The target is a bacterial protein containing an N-acetyltransferase domain. Its site combines a surface of short helices with neighboring loops and strands. All structures and binding changes here come from a computational model of the interface; none is measured.

Target sequence: MHIRRFEPRDYDAVVNVILPIQRDEFGFDVTVDHQPDLRIIPEFYQRDLGDFWVAEADGKIVGTIGLVDIGDGLAALRKMFVAAEWRGREHGIAAKLLGLLLATARERGIRAAYLGTTDRFLAAHRFYEKNGFAEVARSDLPASFPVVFIDTKFYVHRLDA

Starting binder, a 78-residue miniprotein: MSEEFKKKGLIVLKEMKKDIKKTDDEDIEENLEILEKMIENLKKGNEEKFYKYHEKLFLRLYVKYRPLRKFLNFFMED

The two are predicted to dock like this:
Amino acid sequence: MHIRRFEPRDYDAVVNVILPIQRDEFGFDVTVDHQPDLRIIPEFYQRDLGDFWVAEADGKIVGTIGLVDIGDGLAALRKMFVAAEWRGREHGIAAKLLGLLLATARERGIRAAYLGTTDRFLAAHRFYEKNGFAEVARSDLPASFPVVFIDTKFYVHRLDA
Amino acid sequence: MSEEFKKKGLIVLKEMKKDIKKTDDEDIEENLEILEKMIENLKKGNEEKFYKYHEKLFLRLYVKYRPLRKFLNFFMED
Repeated sequence: MHIRRFEPRDYDAVVNVILPIQRDEFGFDVTVDHQPDLRIIPEFYQRDLGDFWVAEADGKIVGTIGLVDIGDGLAALRKMFVAAEWRGREHGIAAKLLGLLLATARERGIRAAYLGTTDRFLAAHRFYEKNGFAEVARSDLPASFPVVFIDTKFYVHRLDA
Repeated sequence: MSEEFKKKGLIVLKEMKKDIKKTDDEDIEENLEILEKMIENLKKGNEEKFYKYHEKLFLRLYVKYRPLRKFLNFFMED
């Protein structure tokens, strides 16, 4: 298992990790059209202080995570996904992806990383809390944070304190 | 497509329209036409067409105009 920055050859593989999780595992009726960020990953994620990473195992992309520069030294975390058969204790892929994102954000001078999520992803809530994220009220989000209609819980990881 | 989504979405798109008009984009008339088609399909509840026009507008404006990003992001999957 190997974590590296996204490259344009990965476009199809990234969609093929994310979309089945959203549609088949969690039952969301979505397509790539609902998430056009996945059509322009270099321009959306890999600009300014942001980036996008993939986890590669057995010649396949098995995990993703994205960091979005939202201005003023702040960032958003998006598109954290790990293929079901690669989750859990032994591989530690989600933790490795998150660790790299946070280390990179800190190195690039980002002071805080925010995320929004839905209460359907209970395992993700516990994961973020175990990894130093604290819940924050919607009213306390920075004005630049890209609030999505479906998100119901929000978290922050402070990097400068 | 829920009534809450349509109601909140319409508010967001009306605010976005004001900000698009403030740009000096060469294609401002075409951008506004795409936005009007987004609004039309949101009112009709045509989710498929709504997201086709959202994507078209997103790809034209998201990178170019940071103030517009919050409006475009509202409708996206996270």

Binder helix 3 lies along target Asp33 to Phe44, helices 1 and 4 meet target Phe149, and the C-terminal tail reaches toward target Arg78. Each mutant is built on and compared with the template, the best design so far.

## Mutant 1: E77P/D78N

Predicted binding is improved. In the tail, Pro77 keeps the glutamate's packing against target Val30, His34 and Gln35 but loses its backbone hydrogen bonds. Asn78 gives up a salt bridge to target Arg78 and hydrogen-bonds to target Asp151 and the Gly116 backbone. Removing the charge beside Asp151 plausibly relieves repulsion. This becomes the template.

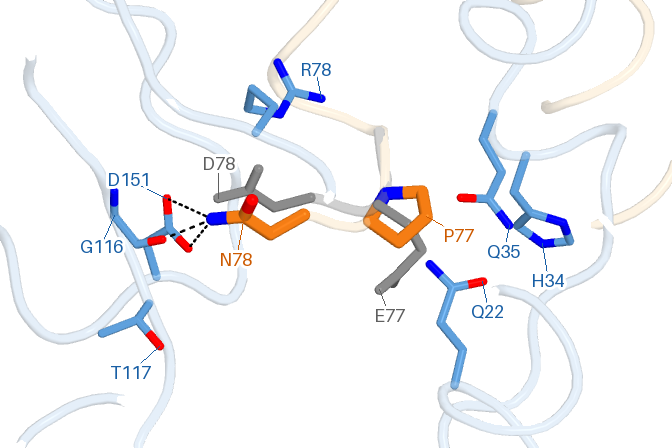
D78N/E77P near target His34, Arg78, Gly116 and Asp151, with old side chains gray, new ones orange and target residues blue. In every panel, a dashed line is a polar contact in that particular model; the text counts only contacts that most of the models share.

## Mutant 2: F5Y/E55D/F58W

The calculation strongly disfavors this mutant. It yields no reliable pose, so new contacts cannot be read. In the template, binder Phe5 touches target Phe149, Glu55 pairs with target Arg39, and Phe58 rests on target Pro36, Asp37, Ile40 and Phe44. Tryptophan may be too bulky there.

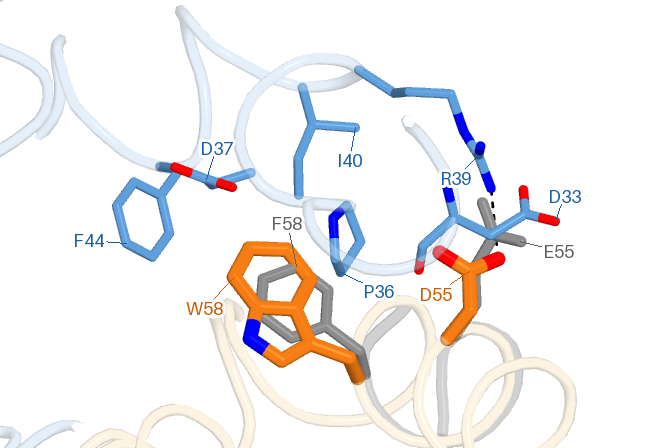
F58W/E55D with target Pro36, Arg39, Ile40 and Phe44.

## Mutant 3: F5S/E55L/M76F

This combination comes out far behind in the prediction, with no dependable placement. Serine removes the ring that meets target Phe149, leucine cannot pair with target Arg39, and phenylalanine replaces a flexible methionine against target Gln35, Pro36 and Asp37. Any of these could contribute.

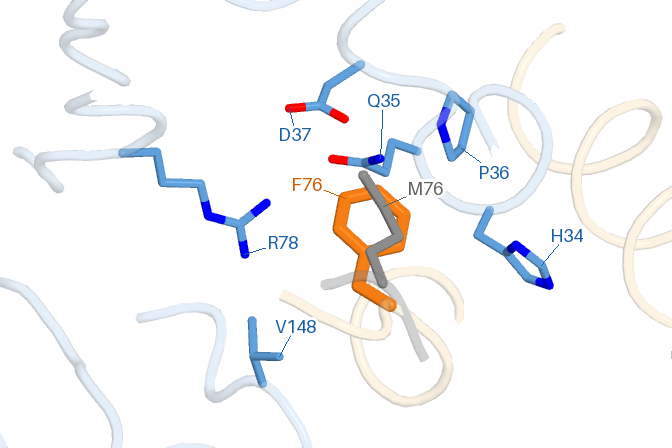
M76F with target Gln35, Pro36 and Asp37.

## Mutant 4: E4K/M76L/N78L

These mutations are expected to hurt. Binder Lys4 still touches target Phe149, but Leu76 retains only target Pro36. Leu78 gains packing on target Gln22, Phe28, Phe121 and Ile150, which may not repay the lost hydrogen bonds to Gly116 and Asp151.

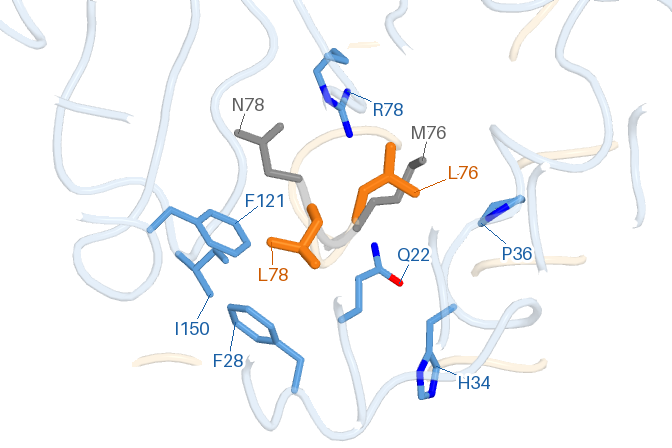
N78L/M76L with target Phe28, Pro36, Phe121 and Ile150.

## Mutant 5: F74Y/P77F

Predicted binding is essentially unchanged, and the template stays. Binder Tyr74 preserves the packing and backbone hydrogen bond with target Phe149. Phe77 reaches further, to target Gln22, Phe28 and Ile150, while binder Asn78 loses its bond to target Asp151. Gains and losses may cancel.

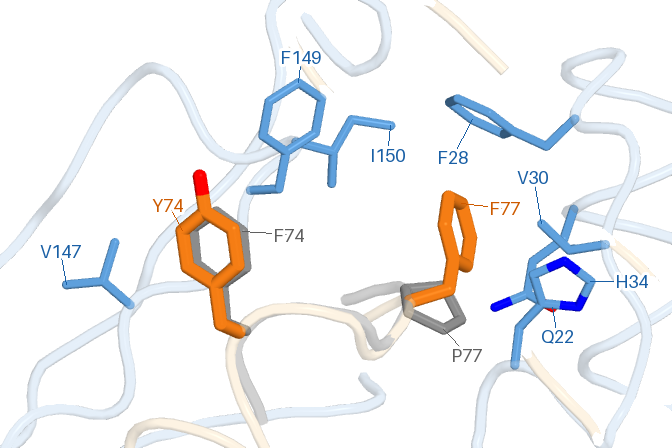
P77F/F74Y with target Gln22, Phe28, Phe149 and Ile150.

## Mutant 6: E55D/N78Y

The pair is predicted to destabilize the complex. Binder Asp55 keeps the salt bridge to target Arg39 and no longer sits close to target Asp33. Tyr78 exchanges the asparagine's hydrogen bonds for packing on target Phe81 and Phe121, which seems the likelier cost.

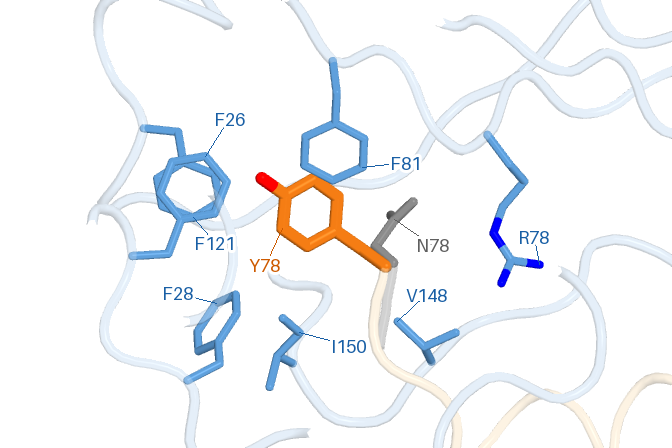
N78Y with target Phe81 and Phe121.

## Mutant 7: F58V/N78A

Predicted binding is reduced. Binder Val58 holds target Pro36 but no longer reaches Asp37, Ile40 or Phe44. Ala78 touches target Ile150 and has no polar side chain for Gly116 or Asp151. Both smaller residues plausibly leave the site underfilled.

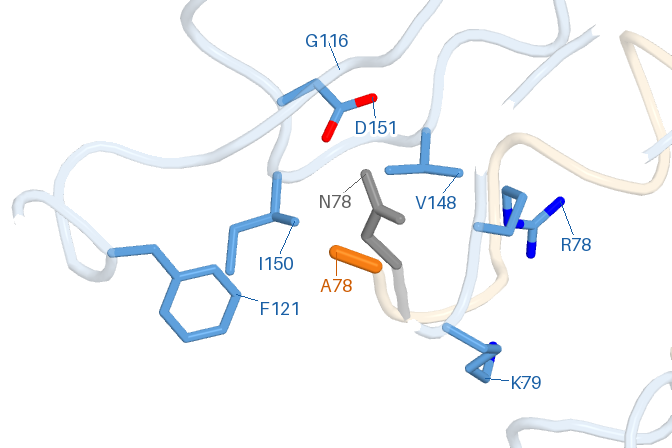
N78A with target Gly116, Ile150 and Asp151.

## Mutant 8: V63N/N78H

The calculation finds about the same binding, so neither mutation is kept. In helix 3, Asn63 turns a marginal contact into a hydrogen bond with target Arg47. Binder His78 maintains the bond to target Asp151 and packs against Thr117, Phe121 and Ile150, suggesting that another donor can replace asparagine.

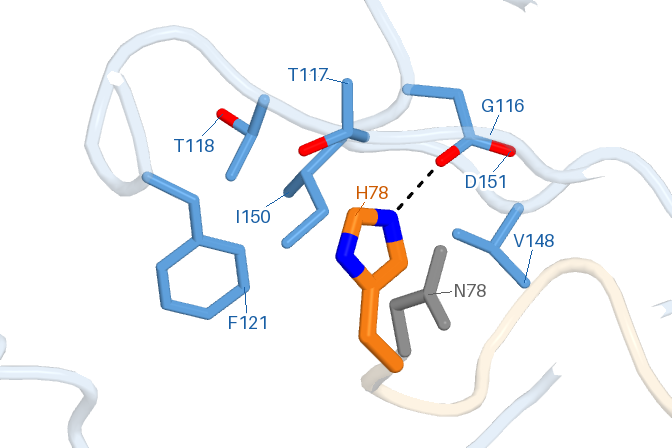
N78H with target Thr117, Phe121, Ile150 and Asp151.

## Mutant 9: Y51K/E55K/F74L

A large loss of binding is predicted, and no trustworthy pose emerges. The mutations remove the binder rings that meet target His34 and Phe149. They also put a positive charge where Glu55 pairs with target Arg39, possibly causing repulsion.

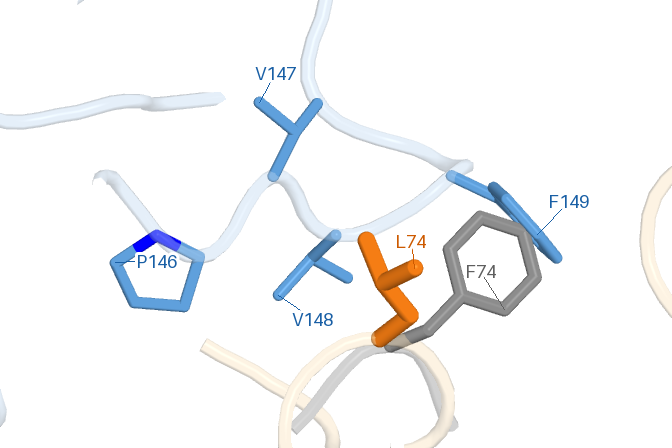
F74L with target Pro146, Val147, Val148 and Phe149.

## Mutant 10: N73D/P77K

This mutant is disfavored by the calculation. In helix 4, Asp73 converts a hydrogen bond with target Arg78 into a salt bridge. However, binder Lys77 only grazes target His34, and binder Asn78 loses its bonds to target Gly116 and Asp151. A loosened tail may outweigh the new ion pair.

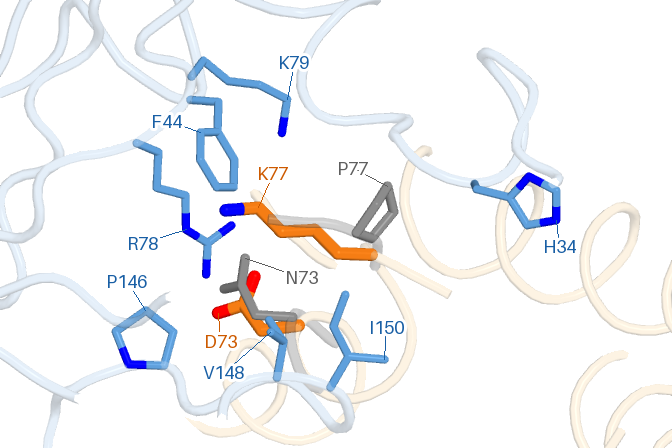
P77K/N73D with target His34, Arg78 and Pro146.

## Mutant 11: F5E/F74Q

These changes are expected to hurt badly. Binder Glu5 still touches target Phe149, but Gln74 loses the backbone hydrogen bond and merely brushes target Val147 to Phe149. Polar side chains are probably poor substitutes for the rings around this hydrophobic loop.

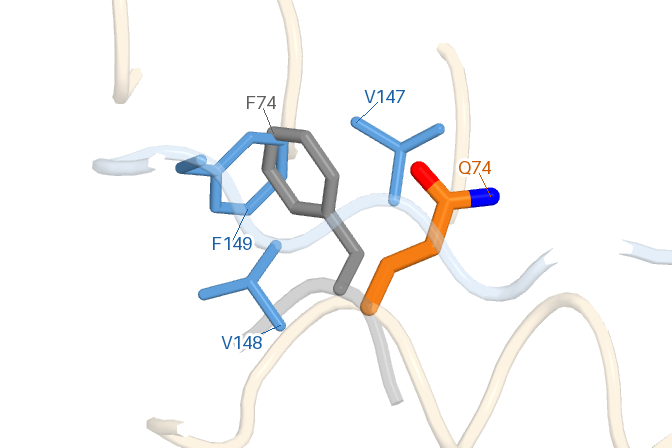
F74Q with target Val147, Val148 and Phe149.

## Mutant 12: M16L/E55I

The calculation favors this pair. Binder position 16, in helix 1, has no lasting target contact before or after. Ile55 trades the salt bridge with target Arg39 for packing on Pro36 and Arg39, and removes a negative charge near target Asp33. That may explain the gain, although Leu16 could act through the fold and leucine at 55 accompanies a large loss in mutant 3. Both mutations enter the template.

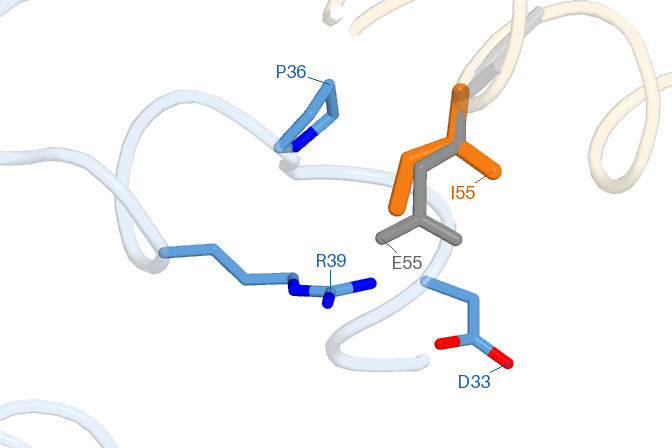
E55I with target Asp33, Pro36 and Arg39.

## Mutant 13: F5R/R69Q

The mutant comes out behind in the prediction. In helix 4, Gln69 removes a positive charge near target Arg47 and packs on target Phe44, while binder Tyr62 shifts off that ring. Binder Arg5 still touches target Phe149, but Lys8 no longer does. Poorer packing around these rings may outweigh the charge relief.

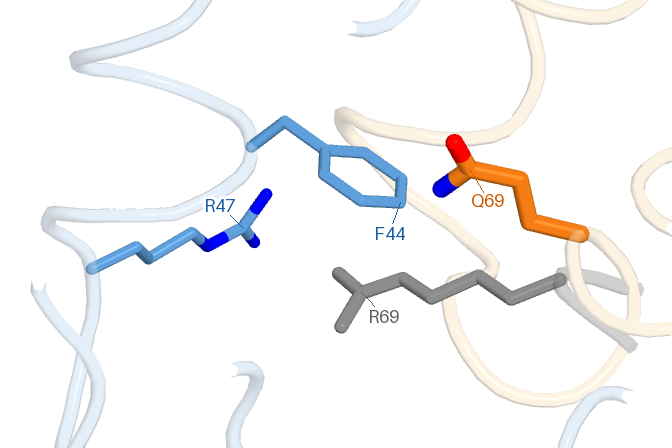
R69Q with target Phe44 and Arg47.

## Mutant 14: F5Y/F58W/L59D

This set is predicted to destabilize the complex severely, leaving no credible pose. It repeats the ring changes of mutant 2 and replaces binder Leu59, which packs on target Ile40, with a charge that is probably costly to bury. The individual effects remain unresolved.

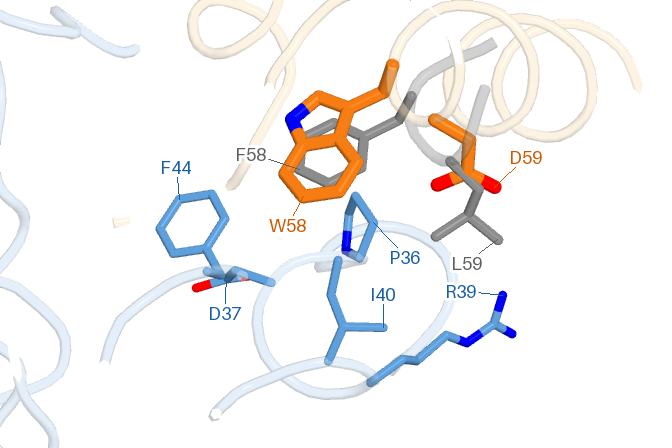
F58W/L59D with target Pro36, Ile40 and Phe44.

## Mutant 15: K8E/F71P/N73V

Together these are expected to help. Binder Glu8 keeps contact with target Phe149, and position 71 still makes no persistent target contact. Val73 drops the hydrogen bond to target Arg78 but stays against Phe44 and Pro146, nonpolar neighbors that plausibly suit it. Binder Lys70 gains packing on target Pro146, and the tail backbone gains hydrogen bonds to target Arg78 and Lys79. No single mutation can be credited, and all three are carried forward.

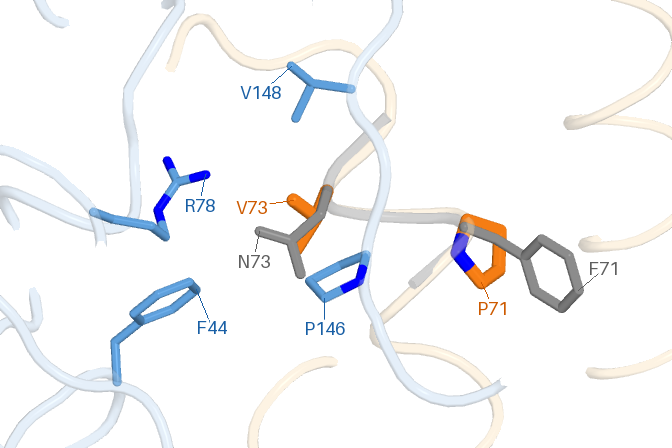
N73V/F71P with target Phe44, Arg78 and Pro146.

## Mutant 16: K70I/V73E

Here predicted binding is reduced. Binder Ile70 moves onto target Phe44, losing lysine's hydrogen bond to the Ala143 backbone and its packing along Ser144 to Pro146. Binder Glu73 gains a salt bridge to target Arg78, while binder Arg66 loses one to target Asp48. Weaker hold on the loop may be the main cost.

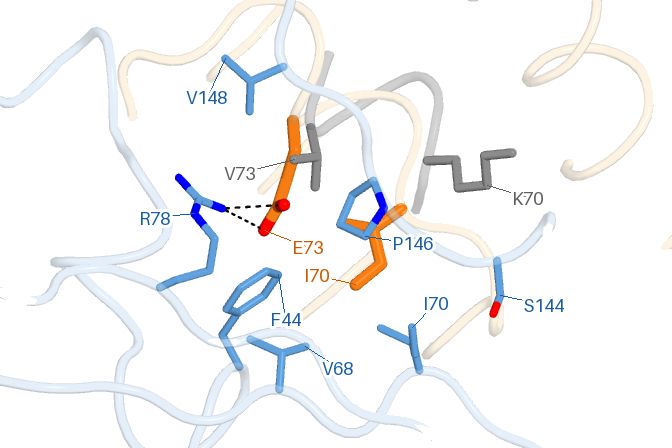
V73E/K70I with target Phe44, Arg78, Ser144 and Pro146.

## The final design

Mutant 15 is the best overall, carrying K8E/M16L/E55I/F71P/N73V/E77P/D78N. Its interface is confidently modelled, and its predicted binding is far better than that of the starting binder.

Final sequence: MSEEFKKEGLIVLKELKKDIKKTDDEDIEENLEILEKMIENLKKGNEEKFYKYHIKLFLRLYVKYRPLRKPLVFFMPN

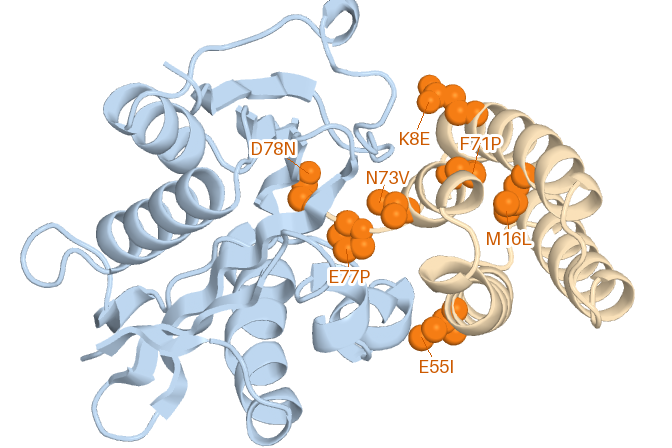
The final complex, with the target pale blue, the binder pale orange and side chains that differ from the start as orange spheres.

Because mutations always come in groups, preferences at single positions are inferences. The predictions favor a largely hydrophobic helix 3 face, with binder Ile55, Phe58, Leu59 and Tyr62 covering target Pro36, Arg39, Ile40 and Phe44. Around target Phe149 they favor binder Phe5 and an aromatic residue at 74, phenylalanine or tyrosine, with its backbone hydrogen bond intact. Binder Lys70 and nonpolar Val73 suit the target loop at Pro146. In the tail, the predictions favor Met76, proline or phenylalanine at 77, and an uncharged donor at 78, asparagine or histidine, facing target Asp151.

They argue against replacing binder Phe5, resizing Phe58, or placing leucine, tyrosine or alanine at 78. Acidic residues at binder position 73 also appear only in mutants that fall behind, despite pairing with target Arg78, so a new salt bridge is not enough to improve predicted binding.